Client: The target is a DUF523 domain-containing protein from Psychrobacter: MVANNAKEALLVSACLLGQRVRYDGGHAQLADNELLTQLRSKFTVIAICPEILGGLATPRPAAEIQQRGGGIEVVDCAGQSVSAAFIKGAEQASIIAQQQQVTRALLKSKSPSCGRGLIYDGSFTSQLCQGDGITVQHLQALGIEVYHEGEIGLLLDDN

The starting minibinder has 63 residues: QPPTDQQRQYMLDIMADYLENFGASDEEIKEFADYFFELVKDLSYAEAMKLLYEEMLKWLAAQ

Backbone model:
Amino acid sequence: MVANNAKEALLVSACLLGQRVRYDGGHAQLADNELLTQLRSKFTVIAICPEILGGLATPRPAAEIQQRGGGIEVVDCAGQSVSAAFIKGAEQASIIAQQQQVTRALLKSKSPSCGRGLIYDGSFTSQLCQGDGITVQHLQALGIEVYHEGEIGLLLDDN
Amino acid sequence: QPPTDQQRQYMLDIMADYLENFGASDEEIKEFADYFFELVKDLSYAEAMKLLYEEMLKWLAAQ
Repeated sequence: MVANNAKEALLVSACLLGQRVRYDGGHAQLADNELLTQLRSKFTVIAICPEILGGLATPRPAAEIQQRGGGIEVVDCAGQSVSAAFIKGAEQASIIAQQQQVTRALLKSKSPSCGRGLIYDGSFTSQLCQGDGITVQHLQALGIEVYHEGEIGLLLDDN
Repeated sequence: QPPTDQQRQYMLDIMADYLENFGASDEEIKEFADYFFELVKDLSYAEAMKLLYEEMLKWLAAQ
């Protein structure tokens, strides 16, 4: 049976919804509860955290993307590569997005998994560079439009 | 590699958020969670997560 609700599915970073899945055990819940209410009224919200989806724990060492020899690697602040977990999470997020017929996503800015356009540069010194998180790269390859928490107005305006 | 307690809590948070989106009561969420965790009790975390989203979609279709 066709769903009894015709709302568009929106993939949303779980931390923006208040789930405590960030590397430090915290969340990044949107401060304006009215925005969350409006999102839920307009969209079928589908929460994910690609880092947890890929098997990482909460808490966990902070990670940044590093450019190495023409490729990329995700490294945590203890020096360990976590690329496999990030890729696994991104692949599963892509499968979920296809299953749920997602065409747009609202993902946490600057995250090595979920950041679009700006990410930390891999030096662990709070410096930003141009780039996309691992999950963003996978979702964009599917044609999914990615927004960050500063762009919620565009999603609600639907223009 | 079955889910850890933390991973199970994450799955519970995901399903609660989804079902609440459609007006599910706390009891309905608990019922779904009990069904789901029995369904996946012998599966790996990765298999359980994939099935979680499928089962939520099925739940929605049955409403």

What is the site like?

Consultant: A target strand running from T44 to I48 offers backbone groups for hydrogen bonds. Nearby helices carry the hydrophobic I52, L53, I95 and I96, along with the polar R40, Q99 and Q100. Every structure and binding effect here is computed rather than measured.

Client: What does changing the binder's tail with Q63E do?

Consultant: It is predicted to weaken binding. The change adds a negative charge, but neither the start nor this mutant is placed reliably on the target, so contacts cannot explain the result.

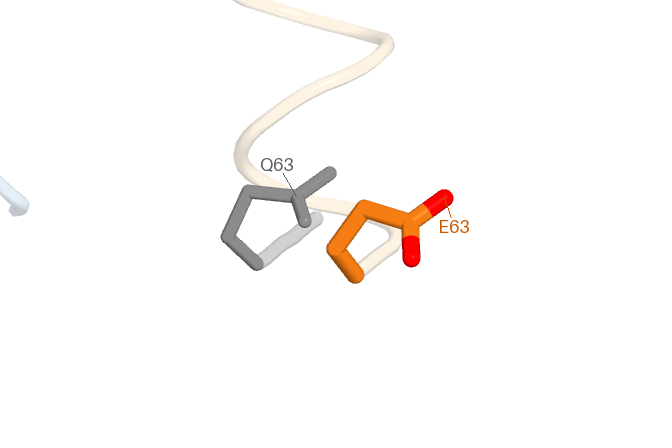
Q63E, with the old binder laid onto the new pose, the old side chain gray and the new orange; target residues, blue in close-ups, are too distant to draw here. The close-ups each come from a single predicted structure, whose polar contacts are dashed; only those that persist from model to model count as bonds in the text.

Client: And D13L, in helix 1?

Consultant: This mutant is less likely to bind, by the model. A hydrophobic side chain replaces an acid, and the binder's placement stays uncertain.

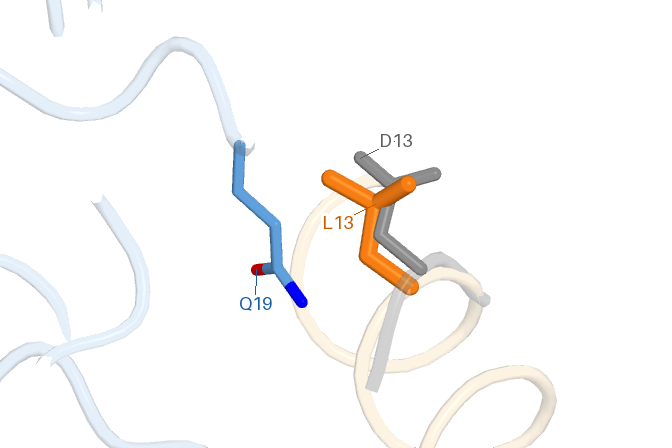
D13L beside target Q19.

Client: What about E54P, in helix 3?

Consultant: Predicted binding is about the same. Proline removes a charge and restricts the backbone, but there are no dependable contacts to compare. The start remains the current lead.

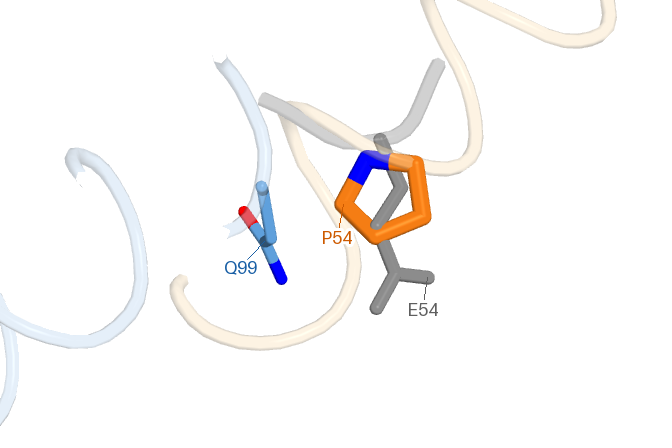
E54P beside target Q99.

Client: How does Y18V fare?

Consultant: It is predicted to bind worse. Helix 1 trades an aromatic ring for a small, branched side chain less suited to helices. Either feature could matter, as the docking is unresolved.

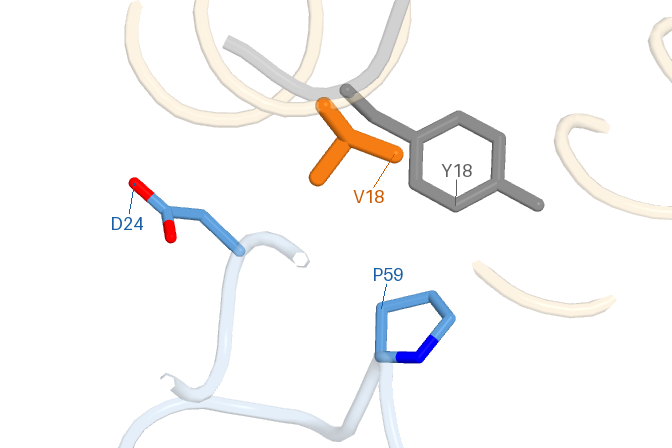
Y18V with target D24 and P59, the old binder laid onto the new pose.

Client: What if helix 1 gains a ring, through Q6F?

Consultant: Predicted binding hardly moves. Replacing the polar amide with phenylalanine leaves the placement unsettled, and Q6 stays.

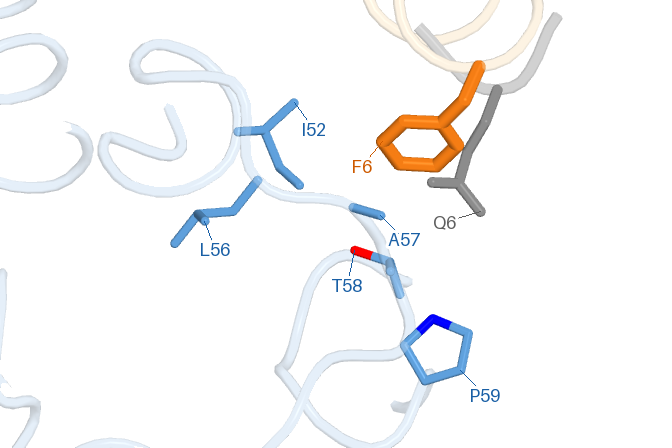
Q6F with target I52, L56, A57, T58 and P59.

Client: And N21S, in the same helix?

Consultant: That is predicted to diminish binding. Serine is polar like asparagine but has less reach, though without a reliable complex no particular contact can be blamed.

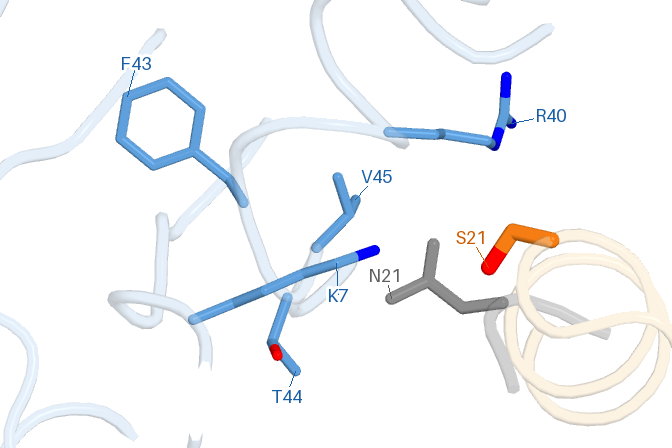
N21S with target K7, R40, F43, T44 and V45.

Client: What happens with L57D, in helix 3?

Consultant: The modelled interface improves. The binder now has a credible position on the target, with D57 hydrogen bonding to target Q100. Leucine's side chain cannot make that bond, which may explain the gain. This mutant becomes the current lead.

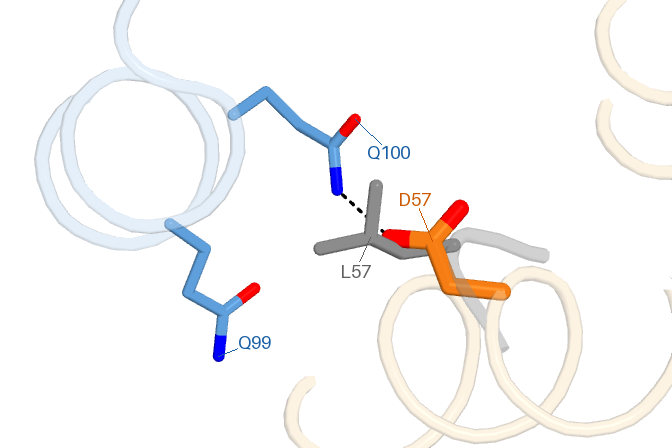
L57D with target Q99 and Q100.

Client: On that background, what does Y10F do?

Consultant: It is predicted to weaken binding. In helix 1, Y10 rests against target V21, C49, I52 and L53 and hydrogen bonds to the C49 backbone. Phenylalanine loses that bond and the L53 contact while picking up Q19 and I48.

Elsewhere, binder Y18 gains contact with target T44, but binder I14 leaves target A47, and binder N21 loses both T44 and its bond to the V45 backbone. The hydroxyl may help align the whole helix, and Y10 stays.

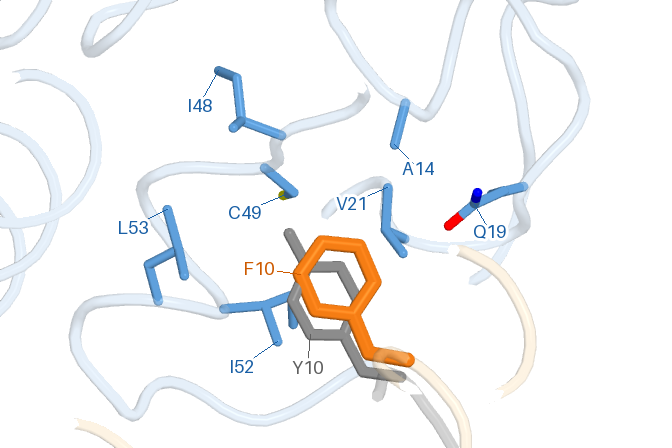
Y10F with target Q19, V21, I48, C49, I52 and L53.

Client: How about N21Q?

Consultant: This mutant is predicted to bind far better. Glutamine keeps the hydrogen bond to the target's V45 backbone and lies against V45, whereas asparagine lies against T44. Binder Q6 also gains target A57, while binder Y10 and D13 lose target L53 and Q19, respectively.

The extra methylene plausibly lets the amide meet the strand at a more comfortable distance, which would also fit the poorer result with short serine. Q21 joins D57 in the current lead.

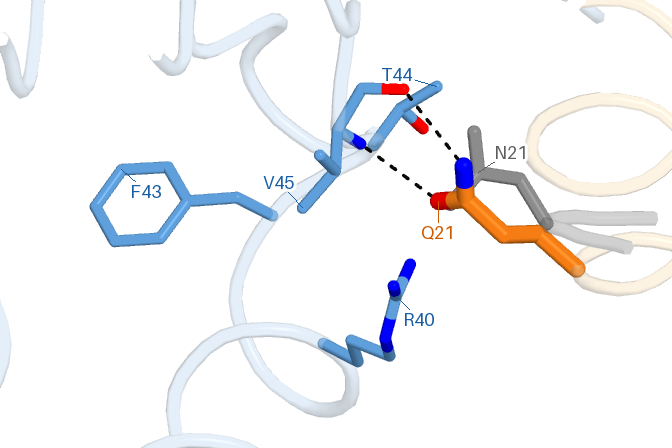
N21Q with target R40, F43, T44 and V45.

Client: And its neighbour, with F22H?

Consultant: The modelled interface deteriorates. F22 sits against target T44, which histidine only grazes. The smaller, more polar ring probably covers the threonine less well, so F22 is retained.

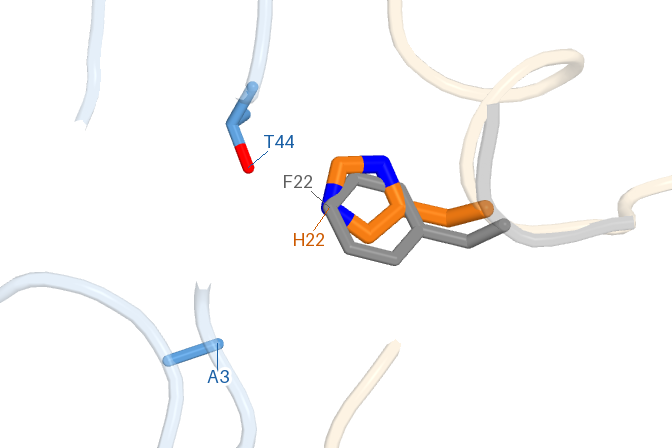
F22H with target A3 and T44.

Client: What does E54P do in the current lead?

Consultant: Here it is predicted to strengthen binding. E54 has no lasting contact with the target, whereas proline's ring nestles against target Q99. Binder Y10 also regains target L53, and binder F22 reaches target N5.

The same change is neutral in the starting design, so its benefit may depend on an interface that is already seated. P54 is carried forward.

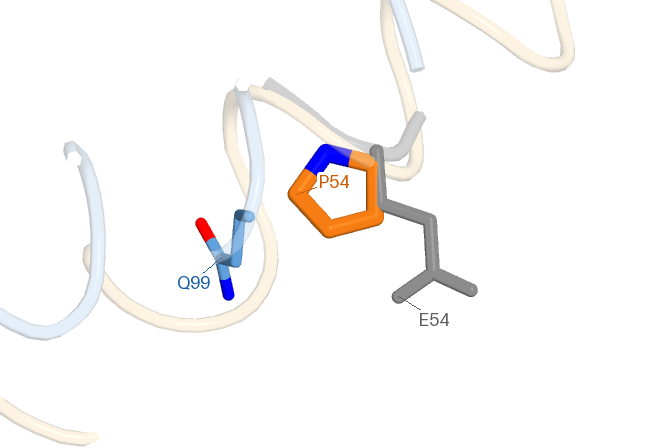
E54P with target Q99.

Client: What about Y18R?

Consultant: By the model, this mutant is far less likely to bind. Y18 covers target T44 and I46 and hydrogen bonds to Q100. Arginine keeps a bond to Q100 but gives up the packing, suggesting that a flexible, charged chain is a poor substitute for a ring on this strand.

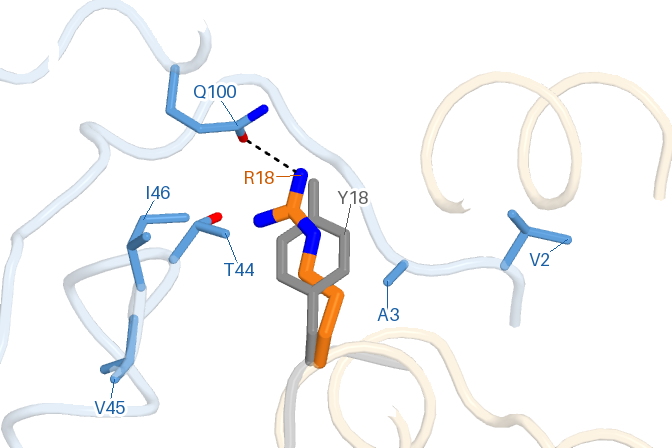
Y18R with target T44, V45, I46 and Q100.

Client: And D17F, one position earlier?

Consultant: It is predicted to diminish binding sharply. D17 forms a salt bridge with target R40, and with phenylalanine the binder no longer has a trustworthy placement. Losing the charge pair is a likely cause, although the added bulk could contribute.

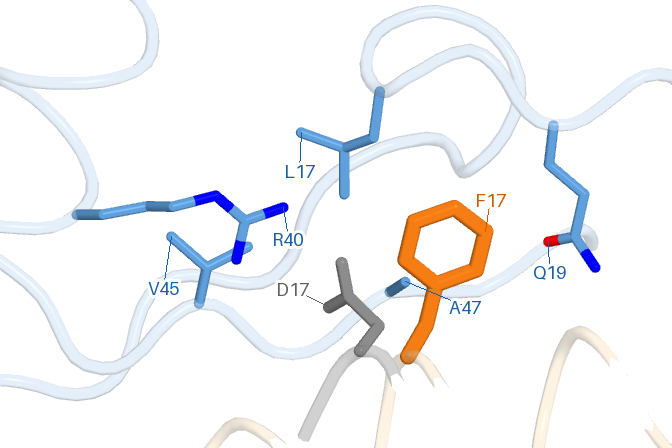
D17F with target L17, Q19, R40, V45 and A47.

Client: In helix 3, how does Y53V fare?

Consultant: It is predicted to bind far worse. Y53 lies against target I46, I96 and Q100 and hydrogen bonds to the A47 backbone, bridging strand and helix. With valine, the docking becomes uncertain, presumably because it lacks both the reach and the hydroxyl. The current lead stands.

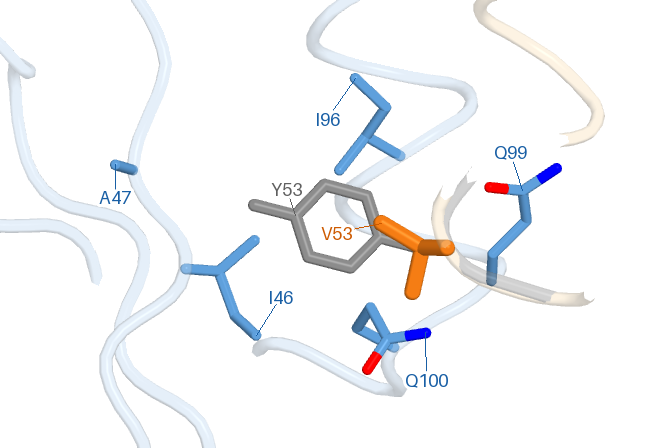
Y53V laid onto the earlier design's pose, with target I46, A47, I96, Q99 and Q100.

Client: What about Y45F, in that same helix?

Consultant: The change is predicted to boost binding. Y45 hydrogen bonds to the target's I52 backbone and touches L53. Phenylalanine gives up the bond and settles against both I52 and L53, so this hydrophobic patch may prefer a plain ring.

The gain comes even though binder Q6 loses its packing against target A57 and T58, and binder Y10 loses target L53. F45 enters the current lead.

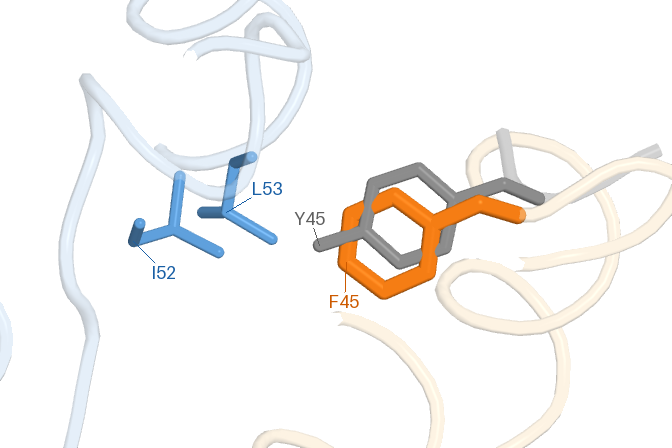
Y45F with target I52 and L53.

Client: And the same substitution in helix 1, Y18F?

Consultant: Predicted binding is essentially unchanged. Phenylalanine keeps contact with target I46 but loses T44 and the bond to Q100. Taken with the valine and arginine mutants, this suggests that the ring on I46 matters more than the hydroxyl. The current lead keeps Y18.

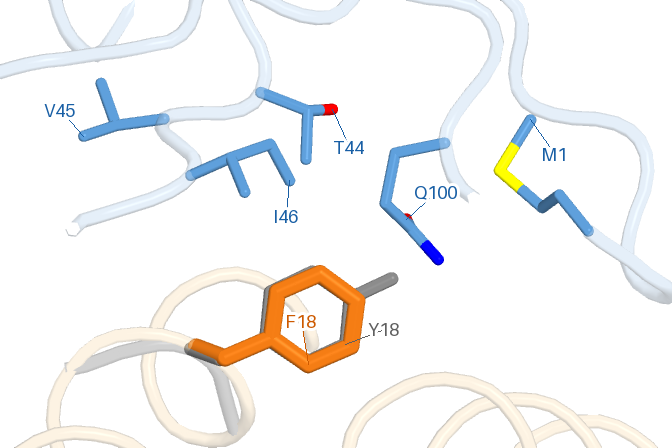
Y18F with target M1, T44, V45, I46 and Q100.

Client: What does L60V do?

Consultant: The mutant is about as likely to bind, by the model. Near the end of helix 3, neither side chain makes persistent contact with the target, which fits the neutral result. L60 stays.

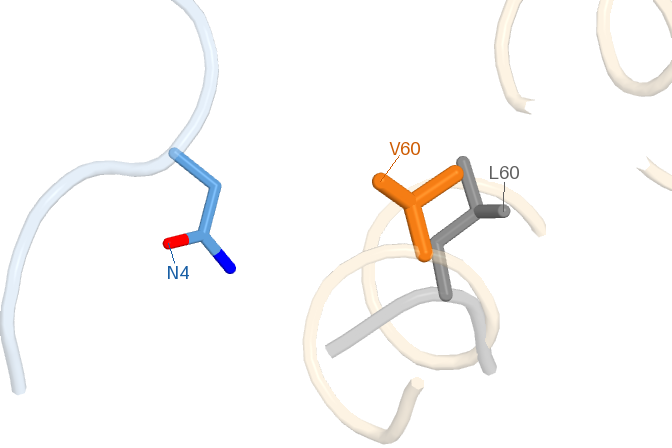
L60V with target N4.

Client: Which design comes out best overall?

Consultant: The one combining N21Q, Y45F, E54P and L57D. It has a confidently modelled interface and is predicted to bind far better than the start.

Its sequence is: QPPTDQQRQYMLDIMADYLEQFGASDEEIKEFADYFFELVKDLSFAEAMKLLYPEMDKWLAAQ

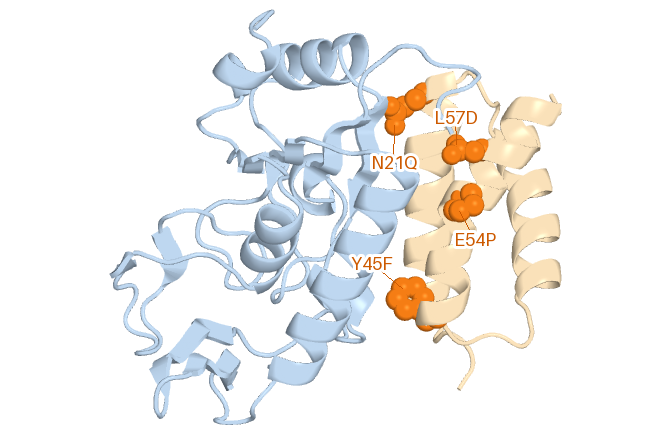
The whole final complex, with the target pale blue, the binder pale orange and side chains that differ from the start as orange spheres.

Client: So what does this target want from a binder?

Consultant: In helix 1, the predictions favor a tyrosine at 10 bonding to the target's C49 backbone, an acid at 17 facing target R40, and an aromatic ring at 18 over target I46. They also favor glutamine at 21 to reach the target's V45 backbone, and phenylalanine at 22 against target T44.

In helix 3, they favor phenylalanine at 45 on target I52 and L53, tyrosine at 53 spanning target I46 and I96, proline at 54 against target Q99 once the binder is seated, and aspartate at 57 bonding to target Q100. Binder Q6, I14, A46, M49 and K50 also make contact, but their preferences remain open.

The predictions argue against shrinking the rings at 18, 22 and 53, putting arginine at 18, shortening 21, or swapping the acid at 17 for a bulky hydrophobe. Each tyrosine hydroxyl is best judged by its surroundings: the model favors keeping it at 10, is indifferent at 18, and favors removing it at 45.